Substitutions in a nanobody against 5-carboxymethyl-2-hydroxymuconate isomerase

A glutamate projects from a helix of the target, 5-carboxymethyl-2-hydroxymuconate isomerase from Gammaproteobacteria, and hydrogen-bonds to a serine and a histidine of the starting nanobody. Hydrophobic side chains lie nearby, with arginines elsewhere in the site. Every structure and binding effect described here is computed rather than measured.

Target sequence: MPHCILEYSQNLEQEVPPVDILEAIKGACIASAIFSVEDIKLRSVPYKSFITGGQEDAFIHVTLRMLSGRTCEQKKRLSHLVLESLTKFSLKDVSFSVEVCDMDRDTYAKKVIHSE

Starting nanobody: EVQLLESGGGEVQPGGSLRLSCAASGFTLSDSSTSWYRQAPGKQREWVSHISKRGRIEYAESVKGRFTISRDNAKNTLYLQMSSLRAEDTAVYYCARFFSTPYYEDVVWGQGTLVTVKP

This is the structural model for those sequences.
């Protein structure tokens, strides 16, 4: 079950609403076809202060934390799909990166409580 | 064993309609989240629609208003009613079942059914 964490430089909020970026990441996760739609969880964190190393004005970094067991090819395809979805915003002078991380199946716990 | 079998594909003219079926065996359809995907020649597999085990339905923007996903729990069958078909809807359509526990995640695919929209 992926936890998708969008970290971005706060100045990007003037160019694109962060919720639109989250929807693009969700779409990429759906397109990967390795997750159920309702299991995809997304959130964002803005950074006021940052250094990009390459002197870009902005950055977007996406971390996808998921249960272990997927192949390297599945994870590579996932990161490629996410990266492609981010570049569609026509942003300029931005450092994009995507990382896929395995979580330990034996120590992960989840419960969903529904109102009836 | 978990199996999915699609049927109902065929040739249709633009503006036409088709109903796809996905017969499920080895599991109860209402206990799983299920989706339709499609793959056009030379393109990546594309999501079409989803129904959660709780009955929440979502559609890709490209098909919203034209396609309807449903399930018949008595027949253990997932459906995709397609209308106002366009050439861009030509693809092999797959149903998928997603199974998830804290310890295990899996997806099972059907073999696909071909839909061709010809002018």
């Amino acid at each position: 079950m992926p936890h998708c964490i969008l970290e971005y430089s706060q100045n990007l909020e003037q160019e694109v609403p962060p919720v639109d970026i989250l929807e693009a990441i969700k779409g990429a996760c759906i397109a990967s076809a390795i997750f159920s739609v309702e299991d995809i969880k997304l959130r964002s964190v803005p950074y006021k202060s940052f250094i990009t190393g390459g002197q870009e004005d902005a950055f977007i970094h996406v971390t996808l934390r998921m249960l272990s067991g997927r192949t390297c090819e599945q994870k590579k395809r996932l990161s490629h799909l996410v990266l492609e979805s981010l570049t569609k915003f026509s942003l300029k002078d931005v450092s994009f990166s995507v990382e896929v991380c395995d979580m330990d199946r034996d120590t992960y716990a989840k419960k969903v409580i529904h109102s009836e | 064993e978990v199996q999915l079998l699609e049927s109902g594909g065929g040739e249709v003219q633009p503006g036409g309609s088709l109903r796809l079926s996905c017969a499920a065996s080895g599991f109860t359809l209402s206990d799983s989240s299920t989706s339709w995907y499609r793959q056009a020649p030379g393109k990546q597999r594309e999501w079409v629609s989803h129904i959660s085990k709780r009955g929440r339905i979502e559609y890709a923007e490209s098909v919203k208003g034209r396609f309807t996903i449903s399930r018949d729990n008595a027949k253990n069958t997932l459906y995709l009613q397609m209308s106002s078909l366009r050439a861009e809807d030509t693809a092999v359509y797959y149903c998928a079942r997603f199974f998830s526990t804290p310890y295990y995640e899996d997806v099972v695919w059907g073999q696909g059914t071909l839909v061709t929209v010809k002018p």

Numbering runs sequentially along each chain and follows no antibody scheme. Every substitution is in the binder, made on the current lead, the best design so far.

The first candidate puts asparagine in place of Ser52, a CDR2 residue that just grazes that target glutamate, Glu38. It is predicted to bind far more loosely than the current lead. No reliable bound arrangement emerges, so the contacts offer no explanation, though room beside Glu38 may be limited.

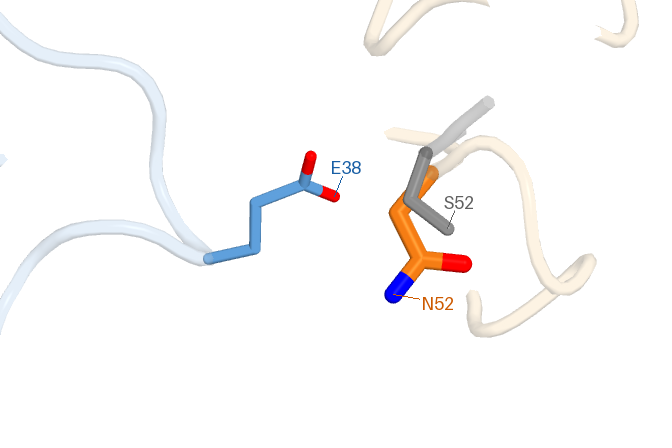
Asparagine in place of Ser52 near target Glu38, with the old side chain gray, the new one orange and target residues blue. Only one of the repeated predictions is pictured each time, with dashes for its possible hydrogen bonds; the text follows the consensus of the predictions, so the two can differ.

Next comes tyrosine in place of Ser33 in CDR1, where the serine hydrogen-bonds to target Ser36 and Glu38. Versus the current lead, modelled binding is far worse. The complex cannot be placed with confidence; plausibly the ring does not fit where a small hydroxyl does.

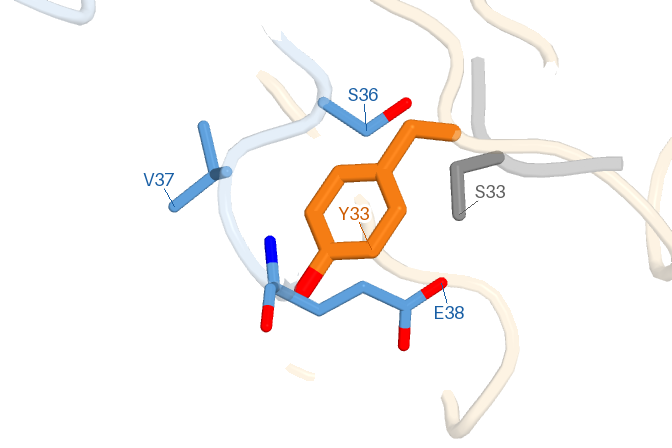
Tyrosine in place of Ser33, with target Ser36, Val37 and Glu38.

In CDR3, aspartate goes in place of Glu105, which lies against target Met1, Leu67 and Arg70, forming a salt bridge with Arg70 but sitting close to the like-charged Asp39. Judged against the current lead, this confers improved predicted binding, and it is carried forward.

Asp105 gives up target Met1 and Leu67, keeps Arg70 and adds a salt bridge to target Arg105. Binder Trp47 and Ser52 also settle against target Val37 and Glu38, respectively. The shorter side chain probably holds its charge better between the arginines and away from Asp39.

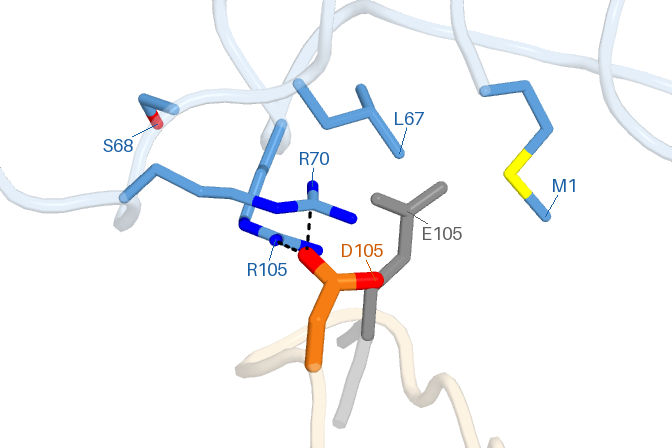
Aspartate in place of Glu105, with target Met1, Leu67, Arg70 and Arg105.

The fourth candidate combines arginine in place of Ser33, lysine in place of Arg54 and tryptophan in place of Tyr103. Ser33 bonds to target Ser36 and Glu38, Arg54 in CDR2 rests on and hydrogen-bonds to target His114, and Tyr103 in CDR3 brushes target Arg105. The computed outcome is a large loss. There is no dependable structure to assign blame from, although bulk at position 33 is again a suspect.

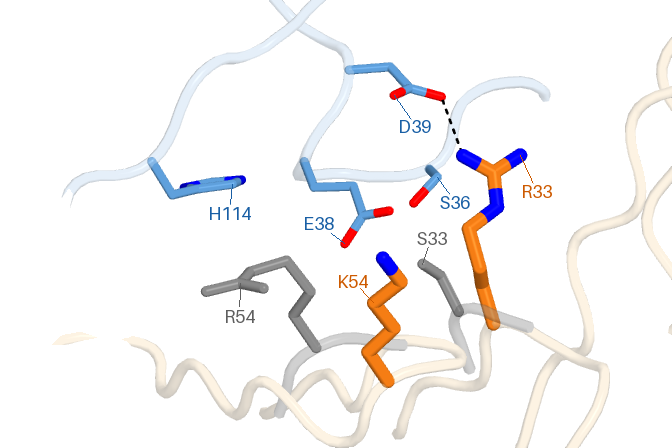
Arginine in place of Ser33 and lysine in place of Arg54, with target Ser36, Glu38, Asp39 and His114.

Phenylalanine in place of Asp105 exchanges the partner of target Arg70 and Arg105 for a neutral ring. With it in place, predicted binding falls. The ring lies against target Ile34, Phe35 and Arg70, and binder Pro102 gains a backbone hydrogen bond to target Arg105, but these apparently do not repay the lost salt bridges.

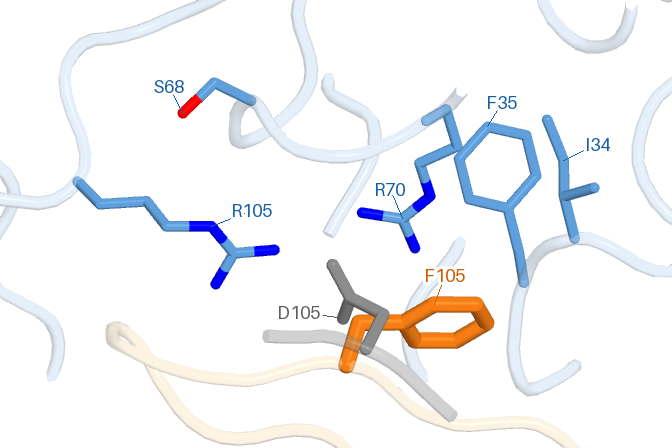
Phenylalanine in place of Asp105, with target Ile34, Phe35, Arg70 and Arg105.

The sixth candidate has asparagine in place of Ser52, threonine in place of Tyr103 and tyrosine in place of Asp105. The old residues respectively lean on target Glu38, graze target Arg105 and bridge target Arg70 and Arg105. Binding is expected to be far looser. No trustworthy complex results, and Asn52, already costly alone, could suffice to explain it.

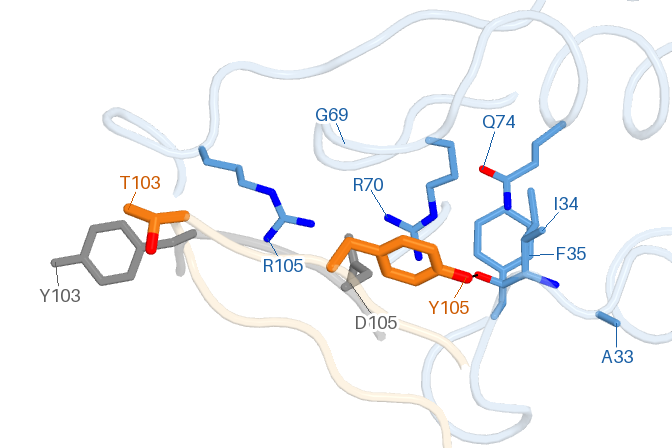
Tyrosine in place of Asp105 and threonine in place of Tyr103, with target residues including Ile34, Phe35, Arg70 and Arg105.

Phenylalanine in place of Tyr104 removes a hydroxyl from a CDR3 residue that only skims target Arg105. Versus the current lead, it is predicted to bind about equally well, and the tyrosine stays. The contact remains marginal, suggesting that the hydroxyl contributes little.

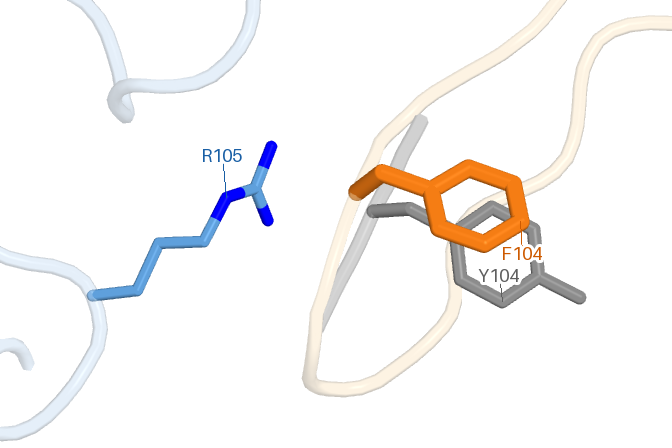
Phenylalanine in place of Tyr104, with target Arg105.

The eighth candidate alters CDR3 with serine in place of Thr101, arginine in place of Pro102 and threonine in place of Val107. Thr101 and Pro102 lightly touch target Arg105, as Val107 does target Ala33 and Ile34. Judged against the current lead, the set improves modelled binding, and all three are kept.

Ser101 makes a backbone hydrogen bond to target Arg105, which Arg102 only grazes. Thr107 hydrogen-bonds to the backbone of target Ala33, and binder Phe98 now also contacts that alanine. Threonine offers a hydroxyl on a valine-sized frame, and removing proline may let the loop adjust, but no substitution can be credited separately.

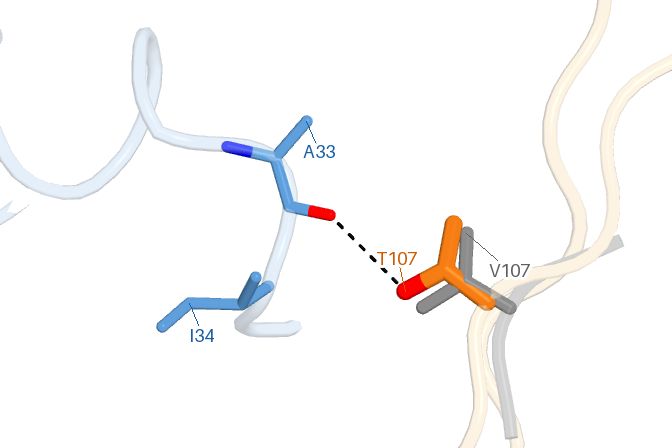
Threonine in place of Val107, with target Ala33 and Ile34.

Back in CDR2, tryptophan goes in place of Glu58, which forms a salt bridge with target Lys26. The predicted outcome for engagement of the target is an improvement, and this becomes the current lead. The indole covers target Val37 and Glu38. Burying that surface seems to outweigh losing both the salt bridge and the hydrogen bond from binder Ser33 to target Ser36.

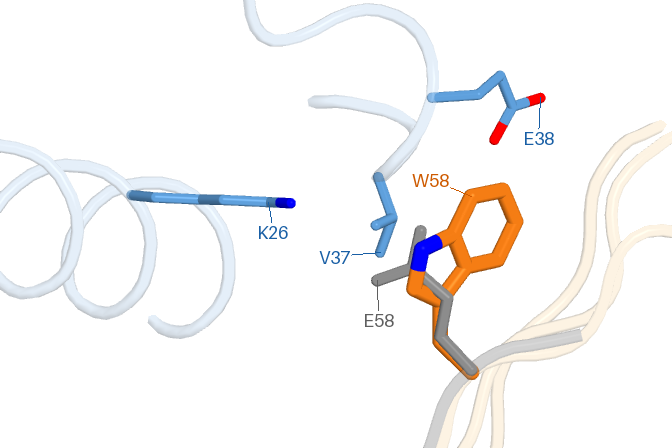
Tryptophan in place of Glu58, with target Lys26, Val37 and Glu38.

The tenth candidate puts glutamine in place of His50, tryptophan in place of Phe98 and lysine in place of Asp105. His50 in CDR2 contacts target Ser36 and Val37 and hydrogen-bonds to Glu38; Phe98 in CDR3 covers target Ala33, Phe35 and Ser36; Asp105 pairs with target Arg70 and Arg105. With these in place, computed binding falls steeply. No convincing complex forms. Lysine among arginines should be repelled, though the other changes may contribute.

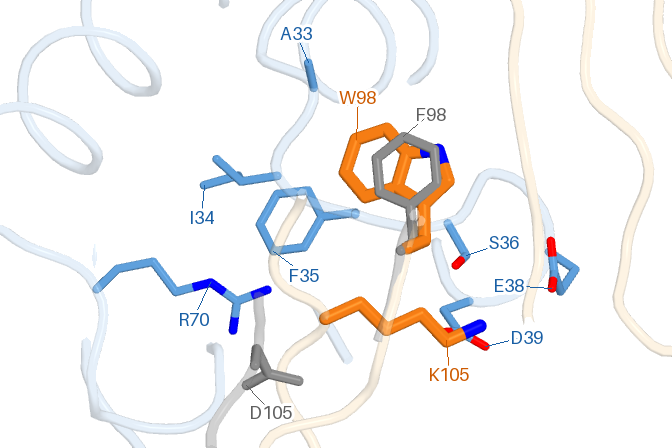
Lysine in place of Asp105 and tryptophan in place of Phe98, laid onto the earlier design's pose, with target residues including Ala33, Phe35, Ser36 and Arg70.

Glutamine in place of Arg54 neutralizes the side chain resting on target His114. In the prediction it is about indistinguishable from the current lead, which stands. Glutamine rests on the same histidine, so this contact seems not to need a charge.

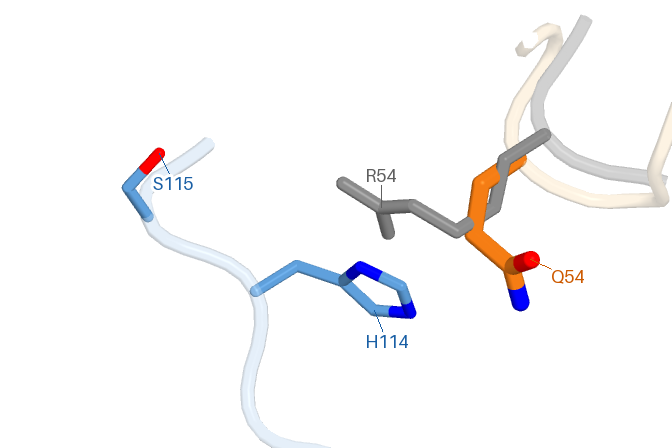
Glutamine in place of Arg54, with target His114 and Ser115.

The twelfth candidate has phenylalanine in place of His50, leucine in place of Arg54 and serine in place of Phe98. These replace the partners of target Ser36 through Glu38, of target His114, and of target Ala33, Phe35 and Ser36. Versus the current lead, it is expected to bind far worse. Its placement is too uncertain to read contacts, but phenylalanine cannot reproduce histidine's hydrogen bond, and serine offers little packing surface.

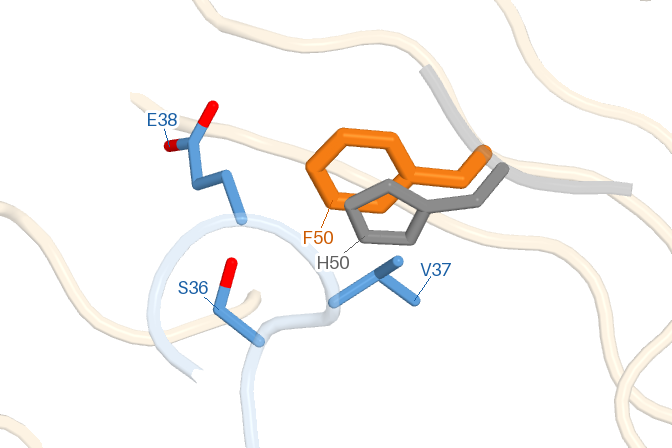
Phenylalanine in place of His50, with target Ser36, Val37 and Glu38.

Next are glycine in place of Ser52, lysine in place of Arg54 and methionine in place of Thr107, whose target partners are Glu38, His114 and the Ala33 backbone. Judged against the current lead, they greatly diminish predicted binding.

Gly52 and Lys54 scarcely reach their partners, and Met107 touches target Ala33 without a hydrogen bond, while binder Phe98 loses that alanine. These losses apparently outweigh a new salt bridge from binder Arg102 to target Asp106 and the separation of binder Arg45 from the like-charged target Arg77.

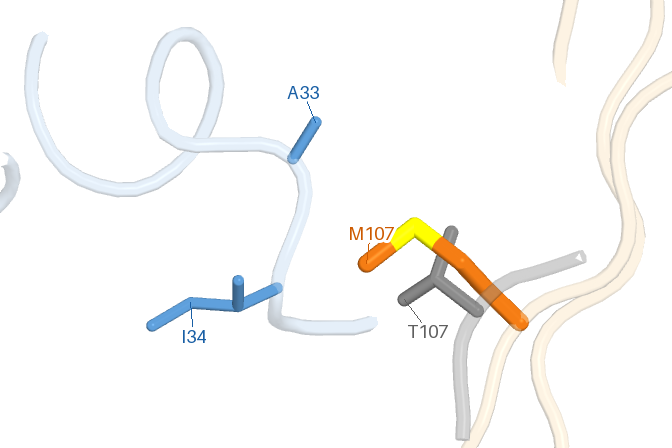
Methionine in place of Thr107, with target Ala33 and Ile34.

The fourteenth candidate carries alanine in place of His50, isoleucine in place of Phe98 and threonine in place of Tyr104. The histidine meets target Ser36 through Glu38, the phenylalanine covers target Ala33, Phe35 and Ser36, and the tyrosine skims target Arg105. The modelled outcome is a large loss.

Ala50 retains only a faint touch on target Val37, and binder Ser52 no longer packs against target Glu38. Ile98 keeps target Ala33 and Phe35 and makes a backbone hydrogen bond to Ser36, while Thr104 stays peripheral. The emptier space around Glu38 is a likely cause, though not an isolated one.

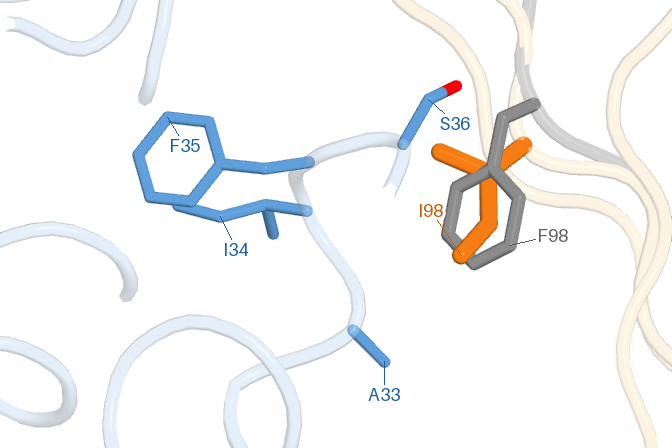
Isoleucine in place of Phe98, with target Ala33, Ile34, Phe35 and Ser36.

Methionine in place of Trp58 puts a flexible chain where the indole covers target Val37 and Glu38. With it in place, predicted binding falls. Met58 reaches only Val37, and although binder Ser33 regains its bond to target Ser36, the broader coverage appears to matter more.

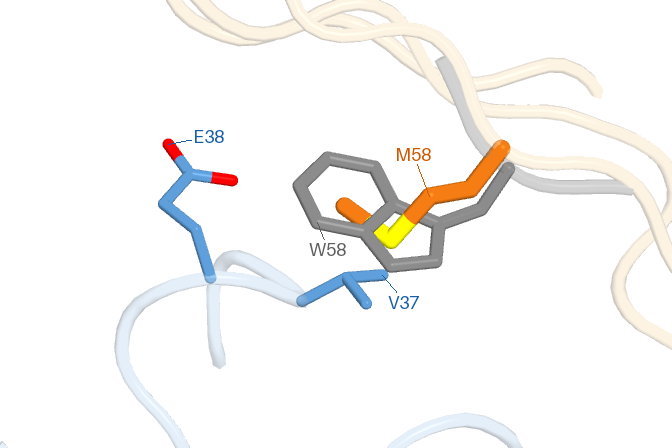
Methionine in place of Trp58, with target Val37 and Glu38.

The sixteenth candidate has serine in place of Arg102, tryptophan in place of Tyr104 and isoleucine in place of Thr107. Arg102 brushes target Arg105 and Asp106, Tyr104 also brushes that arginine, and Thr107 bonds to the target's Ala33 backbone. Binding is predicted to be far looser.

Ser102 has no lasting contact, Trp104 remains marginal, and Ile107 lies on target Ile34 with no hydrogen bond. Binder Phe98 loses target Ala33, and binder Ser101 loses its bond to target Arg105. This undoes the contacts gained in the eighth candidate, suggesting that CDR3 seats as a unit.

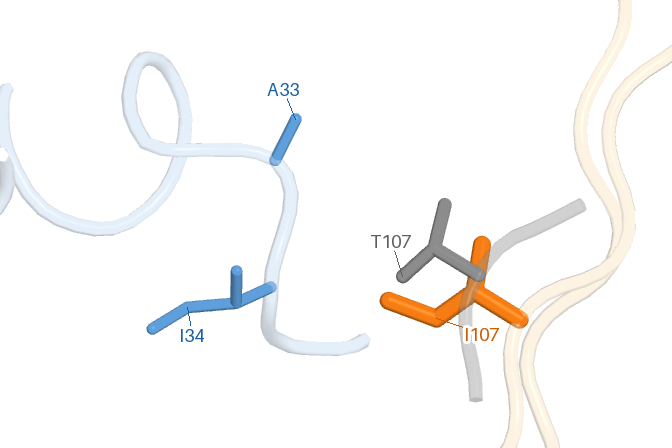
Isoleucine in place of Thr107, with target Ala33 and Ile34.

Phenylalanine in place of Trp58 presents a smaller ring to the indole's partners, target Val37 and Glu38. Versus the current lead, computed binding is about the same, and tryptophan stays. Phe58 reaches both residues, unlike methionine, so a flat aromatic face is probably what counts.

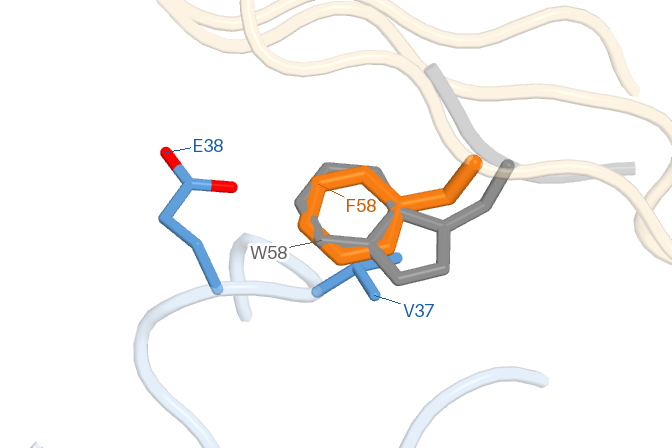
Phenylalanine in place of Trp58, with target Val37 and Glu38.

Phenylalanine in place of Tyr103 changes a residue in glancing contact with target Arg105. Judged against the current lead, it confers essentially no change in predicted binding and is not adopted. The contact stays slight, so this hydroxyl also looks dispensable.

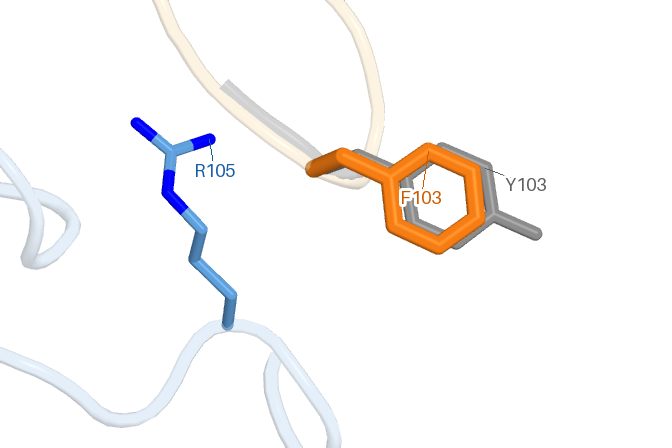
Phenylalanine in place of Tyr103, with target Arg105.

The nineteenth candidate puts valine in place of His50, threonine in place of Phe98 and tyrosine in place of Arg102. His50 engages target Ser36 through Glu38, Phe98 covers target Ala33, Phe35 and Ser36, and Arg102 grazes target Arg105 and Asp106. The predicted outcome is a large loss.

Val50 keeps only target Val37, while Thr98 touches target Phe35 and makes a backbone hydrogen bond to Ser36. Tyr102 gains a backbone bond to target Arg105, packing against target Tyr108 and Ala109, and a bond to the target's Lys110 backbone. Binder Tyr37 and Trp47 pick up target Ala31, but Trp47 leaves Val37, and binder Ser33 trades its bond to Glu38 for contact with Ser36. Gains at the edge evidently cannot replace the central contacts.

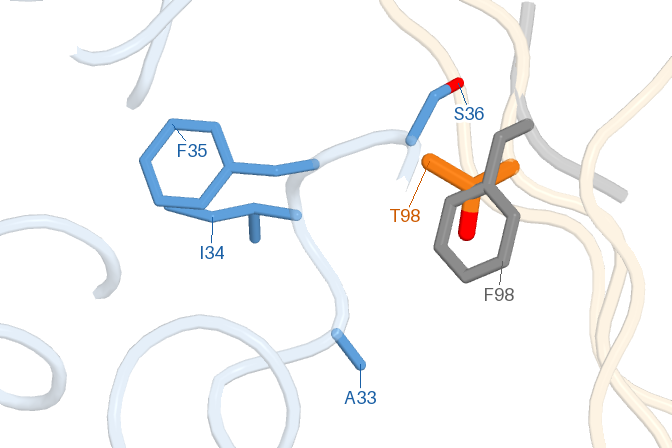
Threonine in place of Phe98, with target Ala33, Ile34, Phe35 and Ser36.

The best design overall is the ninth candidate, carrying Trp58, Ser101, Arg102, Asp105 and Thr107. It is predicted to bind far better than the start, with a confidently modelled interface.

Final nanobody: EVQLLESGGGEVQPGGSLRLSCAASGFTLSDSSTSWYRQAPGKQREWVSHISKRGRIWYAESVKGRFTISRDNAKNTLYLQMSSLRAEDTAVYYCARFFSSRYYDDTVWGQGTLVTVKP

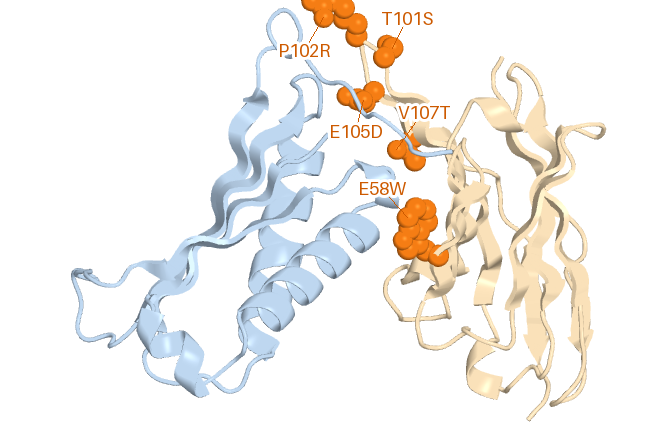
The whole final complex, target pale blue and binder pale orange, with side chains that differ from the start as orange spheres.

The predictions favor a binder that fits closely over the target from Ala33 to Glu38. Around Glu38 they prefer the binder's small Ser33 and Ser52, the hydrogen-bonding His50, and tryptophan or phenylalanine at position 58. Binder Phe98 covers the adjoining loop, while framework Tyr37, Trp47 and Trp109, never varied, meet target Ile30, Ala33 and Val37 between them. In CDR3 they favor a short acid at 105 between target Arg70 and Arg105, and Ser101, Arg102 and Thr107 as a group. Binder positions 54, 103 and 104 tolerate the mild single substitutions tried.

The predictions argue against enlarging Ser33 or Ser52, removing the acid at 105, or using methionine at 58. They also disfavor replacing His50 and Phe98, or making position 107 hydrophobic, although those warnings rest on combined substitutions alone.